The surface this binder covers is a patch of helices and loops, where aromatic and aliphatic side chains lie among a few charged ones. It belongs to a bacterial xylulose 5-phosphate/fructose 6-phosphate phosphoketolase C-terminal domain-containing protein.

The target sequence: MDEAVDHCTRGIGIWNFTSNDQNIEPDVVMACSGDVPTLETLAALSILREHLPEIKIRVVNVVDLFKLQKSTEYSHGLTDKDYDALFTTNKPVVFAFHGYPWLVHRLTYNRANNTGMHVRGYKEEGIITTSFDMTVLNEMDRFHLVMDIIDRLPSNGSKGVYLKQQMMDKLIEHKHYIYTNGKDMPEISQWKWSEKPYIE

The starting design, an 86-residue minibinder: SREERLRRELVEKIREALKEFLKTLSERERERFMRKVDRLLEEFFNSDNQSALKEEFFHYMGMQIGDEDILDELLDLFFEYMNAMS

The predicted pose of the binder on its target:
Amino acid sequence: MDEAVDHCTRGIGIWNFTSNDQNIEPDVVMACSGDVPTLETLAALSILREHLPEIKIRVVNVVDLFKLQKSTEYSHGLTDKDYDALFTTNKPVVFAFHGYPWLVHRLTYNRANNTGMHVRGYKEEGIITTSFDMTVLNEMDRFHLVMDIIDRLPSNGSKGVYLKQQMMDKLIEHKHYIYTNGKDMPEISQWKWSEKPYIE
Amino acid sequence: SREERLRRELVEKIREALKEFLKTLSERERERFMRKVDRLLEEFFNSDNQSALKEEFFHYMGMQIGDEDILDELLDLFFEYMNAMS
Repeated sequence: MDEAVDHCTRGIGIWNFTSNDQNIEPDVVMACSGDVPTLETLAALSILREHLPEIKIRVVNVVDLFKLQKSTEYSHGLTDKDYDALFTTNKPVVFAFHGYPWLVHRLTYNRANNTGMHVRGYKEEGIITTSFDMTVLNEMDRFHLVMDIIDRLPSNGSKGVYLKQQMMDKLIEHKHYIYTNGKDMPEISQWKWSEKPYIE
Repeated sequence: SREERLRRELVEKIREALKEFLKTLSERERERFMRKVDRLLEEFFNSDNQSALKEEFFHYMGMQIGDEDILDELLDLFFEYMNAMS
């Protein structure tokens, strides 16, 4: 997360330290905007790296959401060339966004890859619960994001099926934990990104 | 100043775009809604981080208004304003 600070000036970009597409075409793009969606995206990425390491994932972090608008409609918006270099023209994109999903769709609907854009965002429930449980209710948590990624890729065989079941089991486990304890599981609330795997 | 004029024009256009939606609300609901809208716009005009305030504005509007044509018009008004300011 700290290594993304320089990126704030540009407003949008690929996070190379988390991406494993190795400057080739990814299988899927994971995009994120906002503190909570970014944390959940990184946590989902960590799970995918551990269980499905063969998937090539590009991570795009968006600080200035309105750069997603075409440069022909907004003078500071991305050209199609720059946009497609981030989001590809034909690969699935799972975008975790702390806001109303319509906004992302409206900003991106005229792009080549509009049909590949899949947004998880805020649905407002009006109930009181823990912070992570609210994220789960919006289906923007790390476990739903993992399942979303698996569903949008070609079959991953039994590994994909088992991982989705593990994610569902984690959601059940967390729900029981908050029932008993009134707070999020420490394993979830205290999770931090580790850069270890690629430098070994 | 030019900036003050552009801000007034944006506010007026937003109010006009919301006119038909506002007719669906009770007087109390309309007053509450417009107080929030005015506060969000004031924060947007006075903030060093206008991107975050635009996101907050459209989050609130998306939760309150089910008509995507209105939301689309509001977004176009913001782009018109931002292009004029650049």

The binder's third helix runs past target residues D64, L65, F66 and Y122, while its fourth lies across target Y74, W102, L103, R106 and L107. All structures and binding effects here are computed, not measured. Each round mutates the baseline, meaning the best binder so far, and is compared with it.

Q: Binder L71, in the fourth helix, rests against target Y100 and W102. What does L71->Y do?

A: The variant ranks far lower and cannot be placed reliably on the target. Tyrosine is probably too bulky for the space leucine fills beside those rings.

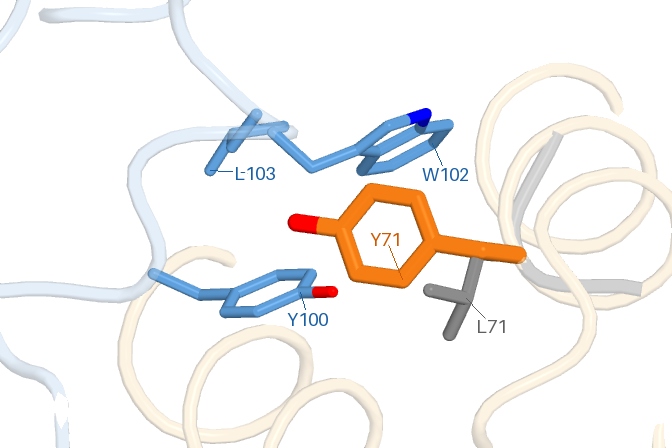
L71->Y overlaid on the earlier pose, with the old side chain gray, the new one orange, and target Y100, W102 and L103 blue. Only one of the repeated predictions is pictured each time, with dashes for its possible hydrogen bonds; the text follows the consensus of the predictions, so the two can differ.

Q: What about E9->R + E29->Q, in the first and second helices, where neither glutamate keeps contact with the target?

A: Predicted affinity increases, and both mutations enter the baseline. The new residues also stay off the interface, though binder S51 now nestles against target D64. The contacts do not explain the gain, and neither mutation can be credited alone.

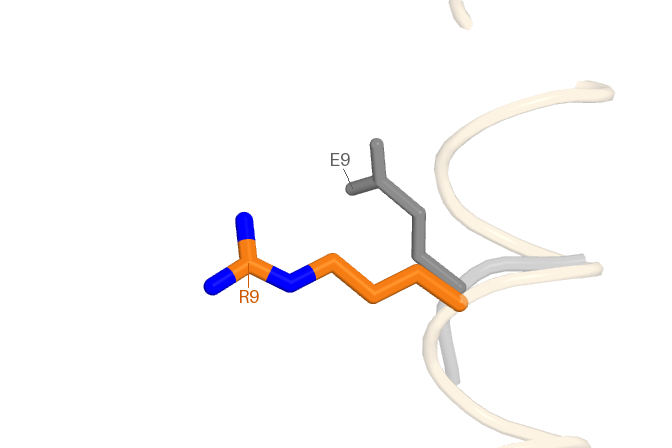
E9->R, with no target residue near enough to draw.

Q: Binder E16, in the first helix, has no lasting target partner. How does E16->S fare?

A: It ranks about the same and is not kept. Serine also stays clear of the target. Elsewhere, binder S51 gains a hydrogen bond to the target's L65 backbone, and binder L71 loses touch with target Y100.

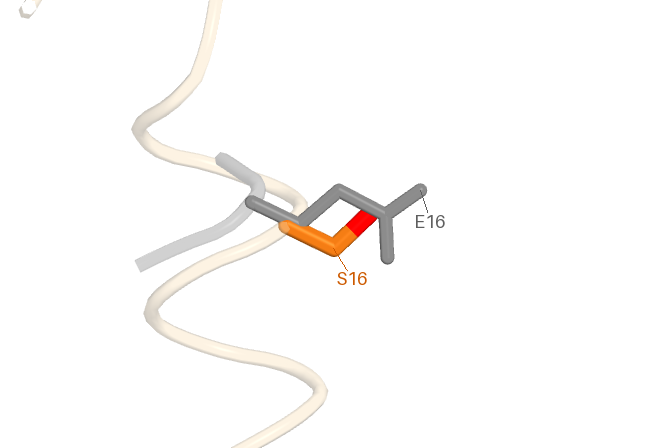
E16->S, with no target residue within drawing range.

Q: Binder G62 grazes target Y100, while binder F79 sits among target F66, Q69, Y74 and L107. What follows from G62->D + F79->N?

A: Predicted affinity is far lower, and no dependable binding arrangement emerges. Asparagine may leave a largely hydrophobic pocket unfilled, or aspartate may crowd target Y100. This round cannot separate the two.

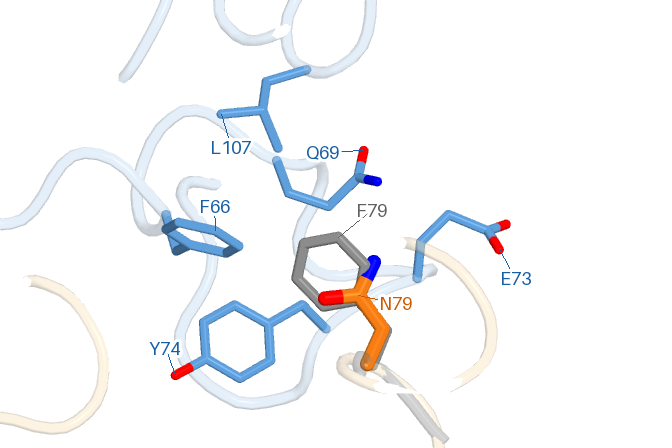
F79->N overlaid on the earlier pose, among target F66, Q69, Y74 and L107.

Q: Binder E55 leans on target L65, and binder D76 forms a salt bridge with target R106. What happens with E55->R + D76->S?

A: Predicted affinity is essentially unchanged, so the baseline stays. The arginine reaches target F97 and H98 and hydrogen-bonds to the H98 backbone, while the serine only brushes R106. A gain at one site may offset a loss at the other.

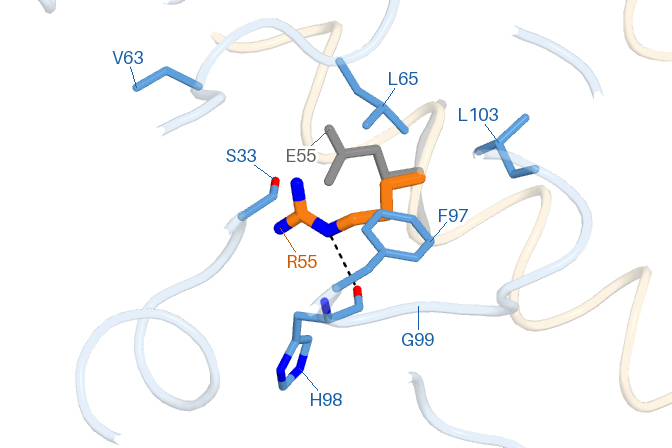
E55->R beside target L65, F97 and H98.

Q: In the current baseline, binder L71 still touches target Y100 and W102. How does L71->Y do in this background?

A: It is again predicted to bind far more weakly, with no trustworthy placement. The distant mutations now in the baseline apparently do nothing to accommodate the larger ring.

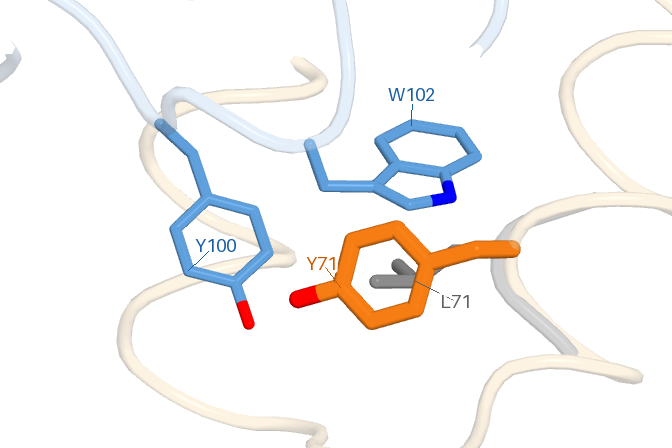
L71->Y overlaid on the earlier pose, next to target Y100 and W102.

Q: Binder E55 contacts target L65, and binder D72 has a hydrogen bond to target W102 and a salt bridge to R106. What comes of E55->D + D72->E, which changes lengths but keeps charges?

A: The pair ranks lower. D55 touches target F97 and E72 keeps the salt bridge, but target W102 loses the hydrogen bond along with its contacts to binder F58 and L75. Side-chain reach seems to matter at one or both positions.

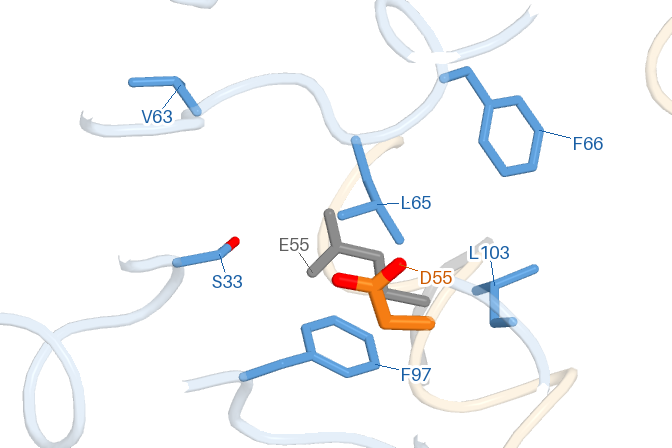
E55->D near target L65, F66 and F97.

Q: Binder L53 lies in the third helix without consistently touching the target. What is the effect of L53->S?

A: The design is predicted to bind more tightly and becomes the baseline. S53 makes no regular contact either, but nearby binder S51 trades its hydrogen bond to target D64 for one to the L65 backbone. The helix may sit a little differently, though the cause is uncertain.

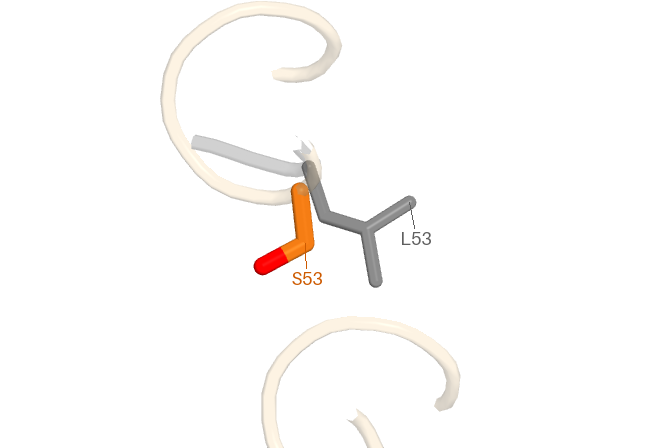
L53->S, with no target residue close enough to show.

Q: Binder K13 and F21, in the first helix, are both off the interface. Where does K13->M + F21->M land?

A: It ranks far lower. Neither methionine engages the target, and a new contact between binder F78 and target F66 does not explain the drop. One possibility is that the phenylalanine at 21 supports the binder's own fold.

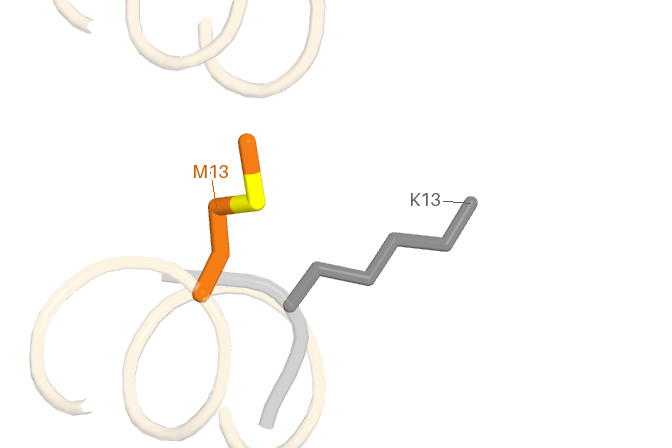
K13->M from the paired mutation, with no target residue in range.

Q: And K13->M alone, replacing only that off-interface lysine?

A: Predicted affinity holds about level, and the mutation is not carried forward. M13 stays away from the target, while contacts shift around binder H59, N83 and S86. The previous loss therefore probably comes from F21->M, alone or in combination with K13->M.

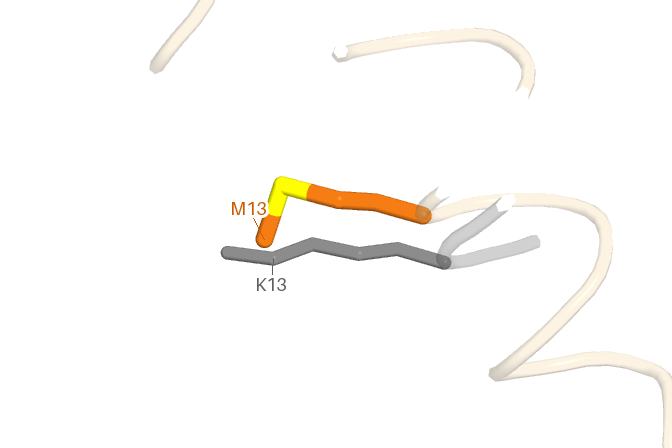
K13->M alone, with no target residue near enough to appear.

Q: Binder S51 touches target D64 and hydrogen-bonds to the L65 backbone, while binder H59 lies against target G99 and Y122. What does S51->F + H59->A bring?

A: Predicted affinity decreases. F51 meets target V63 and D64 but lacks the hydrogen bond, and A59 retains only target Y122. Losing the hydroxyl, the histidine ring or both may outweigh new contacts elsewhere, including a salt bridge from binder K54 to target D64.

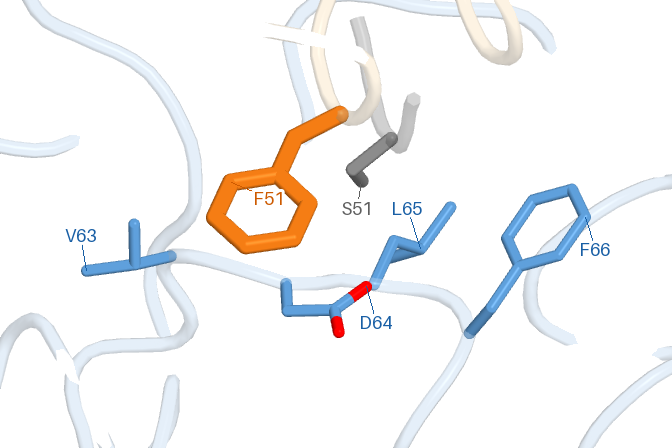
S51->F beside target V63, D64, L65 and F66.

Q: Binder D76 pairs its charge with target R106. How does D76->S perform by itself?

A: It is predicted to bind more weakly. Serine hardly reaches R106, and binder D72 and L75 lose interactions with target W102. The salt bridge appears useful, so E55->R may have compensated for its loss earlier, although that round used a different baseline.

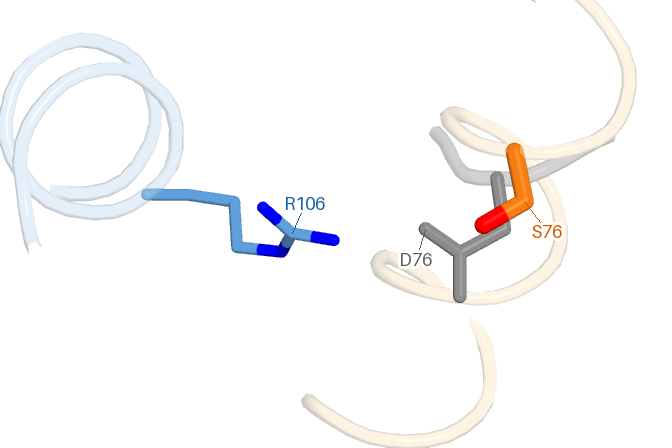
D76->S next to target R106.

Q: Binder E55 rests on target L65, and binder D72 links to target W102 and R106. What happens when E55->H + D72->N replaces both acids?

A: Predicted affinity decreases sharply. H55 contacts target F97 and hydrogen-bonds to the H98 backbone, but N72 only skims target W102 and R106. The lost salt bridge is a plausible cause, since an amide cannot match an acid's attraction to arginine, but the histidine may contribute too.

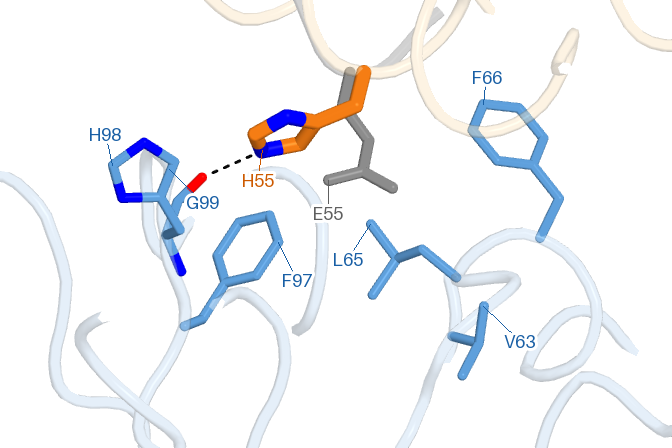
E55->H near target L65, F97 and H98.

Q: Binder M63, in the third helix, now touches target E125, and binder E68, in the fourth, lies against target W102. What is the result of M63->K + E68->L?

A: Predicted affinity is higher, and both mutations join the baseline. K63 forms a salt bridge with target E125 and touches Y100, while L68 offers W102 a nonpolar surface. Binder E55 also gains a hydrogen bond to target H98, though binder D72 and L75 lose their links to W102. Both new side chains look better matched to their partners, but neither is tested alone.

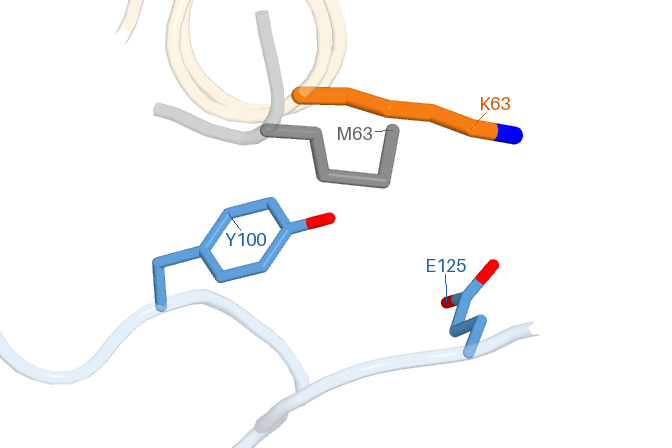
M63->K with target Y100 and E125.

Q: Binder F79 is surrounded by target F66, Q69, Y74 and L107. What does the aromatic swap F79->W do?

A: The design ranks far lower. Tryptophan hydrogen-bonds to target Q69 and touches E73 and R106, but gives up F66, Y74 and L107. The larger ring probably cannot settle into the pocket, and a new polar bond seems poor compensation.

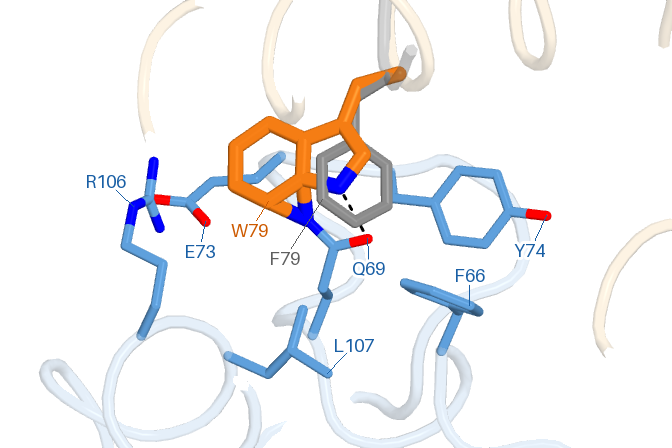
F79->W among target F66, Q69, E73, Y74, R106 and L107.

Q: Binder L71 contacts target W102, and its neighbor D72 forms a salt bridge with target R106. How does L71->I + D72->Q turn out?

A: Predicted affinity is much lower, and the binder's position becomes uncertain. Isoleucine branches close to the backbone and may fit poorly, while glutamine removes the charge facing R106. Either or both could be responsible.

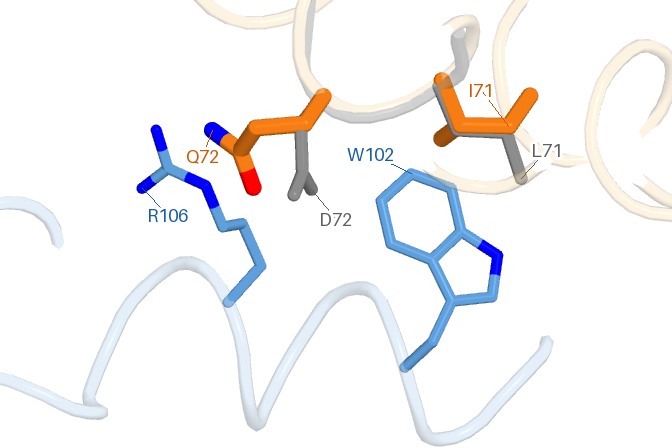
L71->I + D72->Q overlaid on the earlier pose, by target W102 and R106.

Q: Binder F58 sits against target W102, and binder M82 against target Y74. What about F58->H + M82->Y?

A: The variant is predicted to bind far more weakly, with no reliable complex to inspect. Histidine may be too polar for its hydrophobic surroundings, or tyrosine too bulky to replace a flexible methionine.

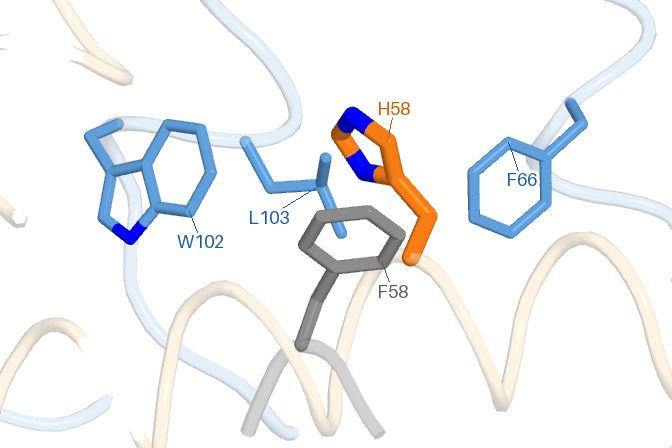
F58->H overlaid on the earlier pose, near target F66, W102 and L103.

The best design overall carries E9->R + E29->Q + L53->S + M63->K + E68->L. It ranks far higher than the start, and its interface is predicted with confidence.

Its sequence: SREERLRRRLVEKIREALKEFLKTLSERQRERFMRKVDRLLEEFFNSDNQSASKEEFFHYMGKQIGDLDILDELLDLFFEYMNAMS

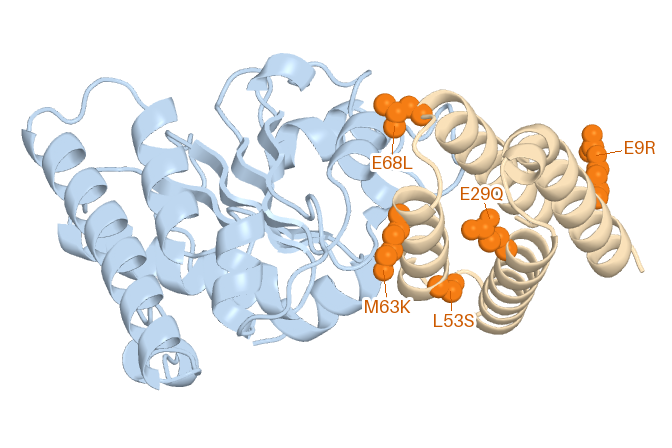
The whole final complex, with the target pale blue, the binder pale orange, and side chains that differ from the start as orange spheres.

For this target, the predictions favor a closely fitted hydrophobic center. Binder F79 fills the pocket of target F66, Y74 and L107, with binder L75 and M82 alongside, and binder F58, L68 and L71 gather around target W102. Around that center they favor complementary charges: aspartates at binder 72 and 76 facing target R106, and a lysine at 63, tested only together with L68, facing target E125. Binder S51, E55, N83 and S86 supply hydrogen bonds. Off the interface, the predictions prefer binder S53 and the pair R9 and Q29, for reasons the contacts leave open.

The clearest things to avoid in the binder, by these predictions, are tyrosine at 71, tryptophan at 79 and removal of the D76 charge on its own. The paired mutations add more tentative advice: keep phenylalanine at 21 and 58, keep a small hydrogen-bonding side chain at 51, leave D72 unchanged, and avoid a polar residue at 79.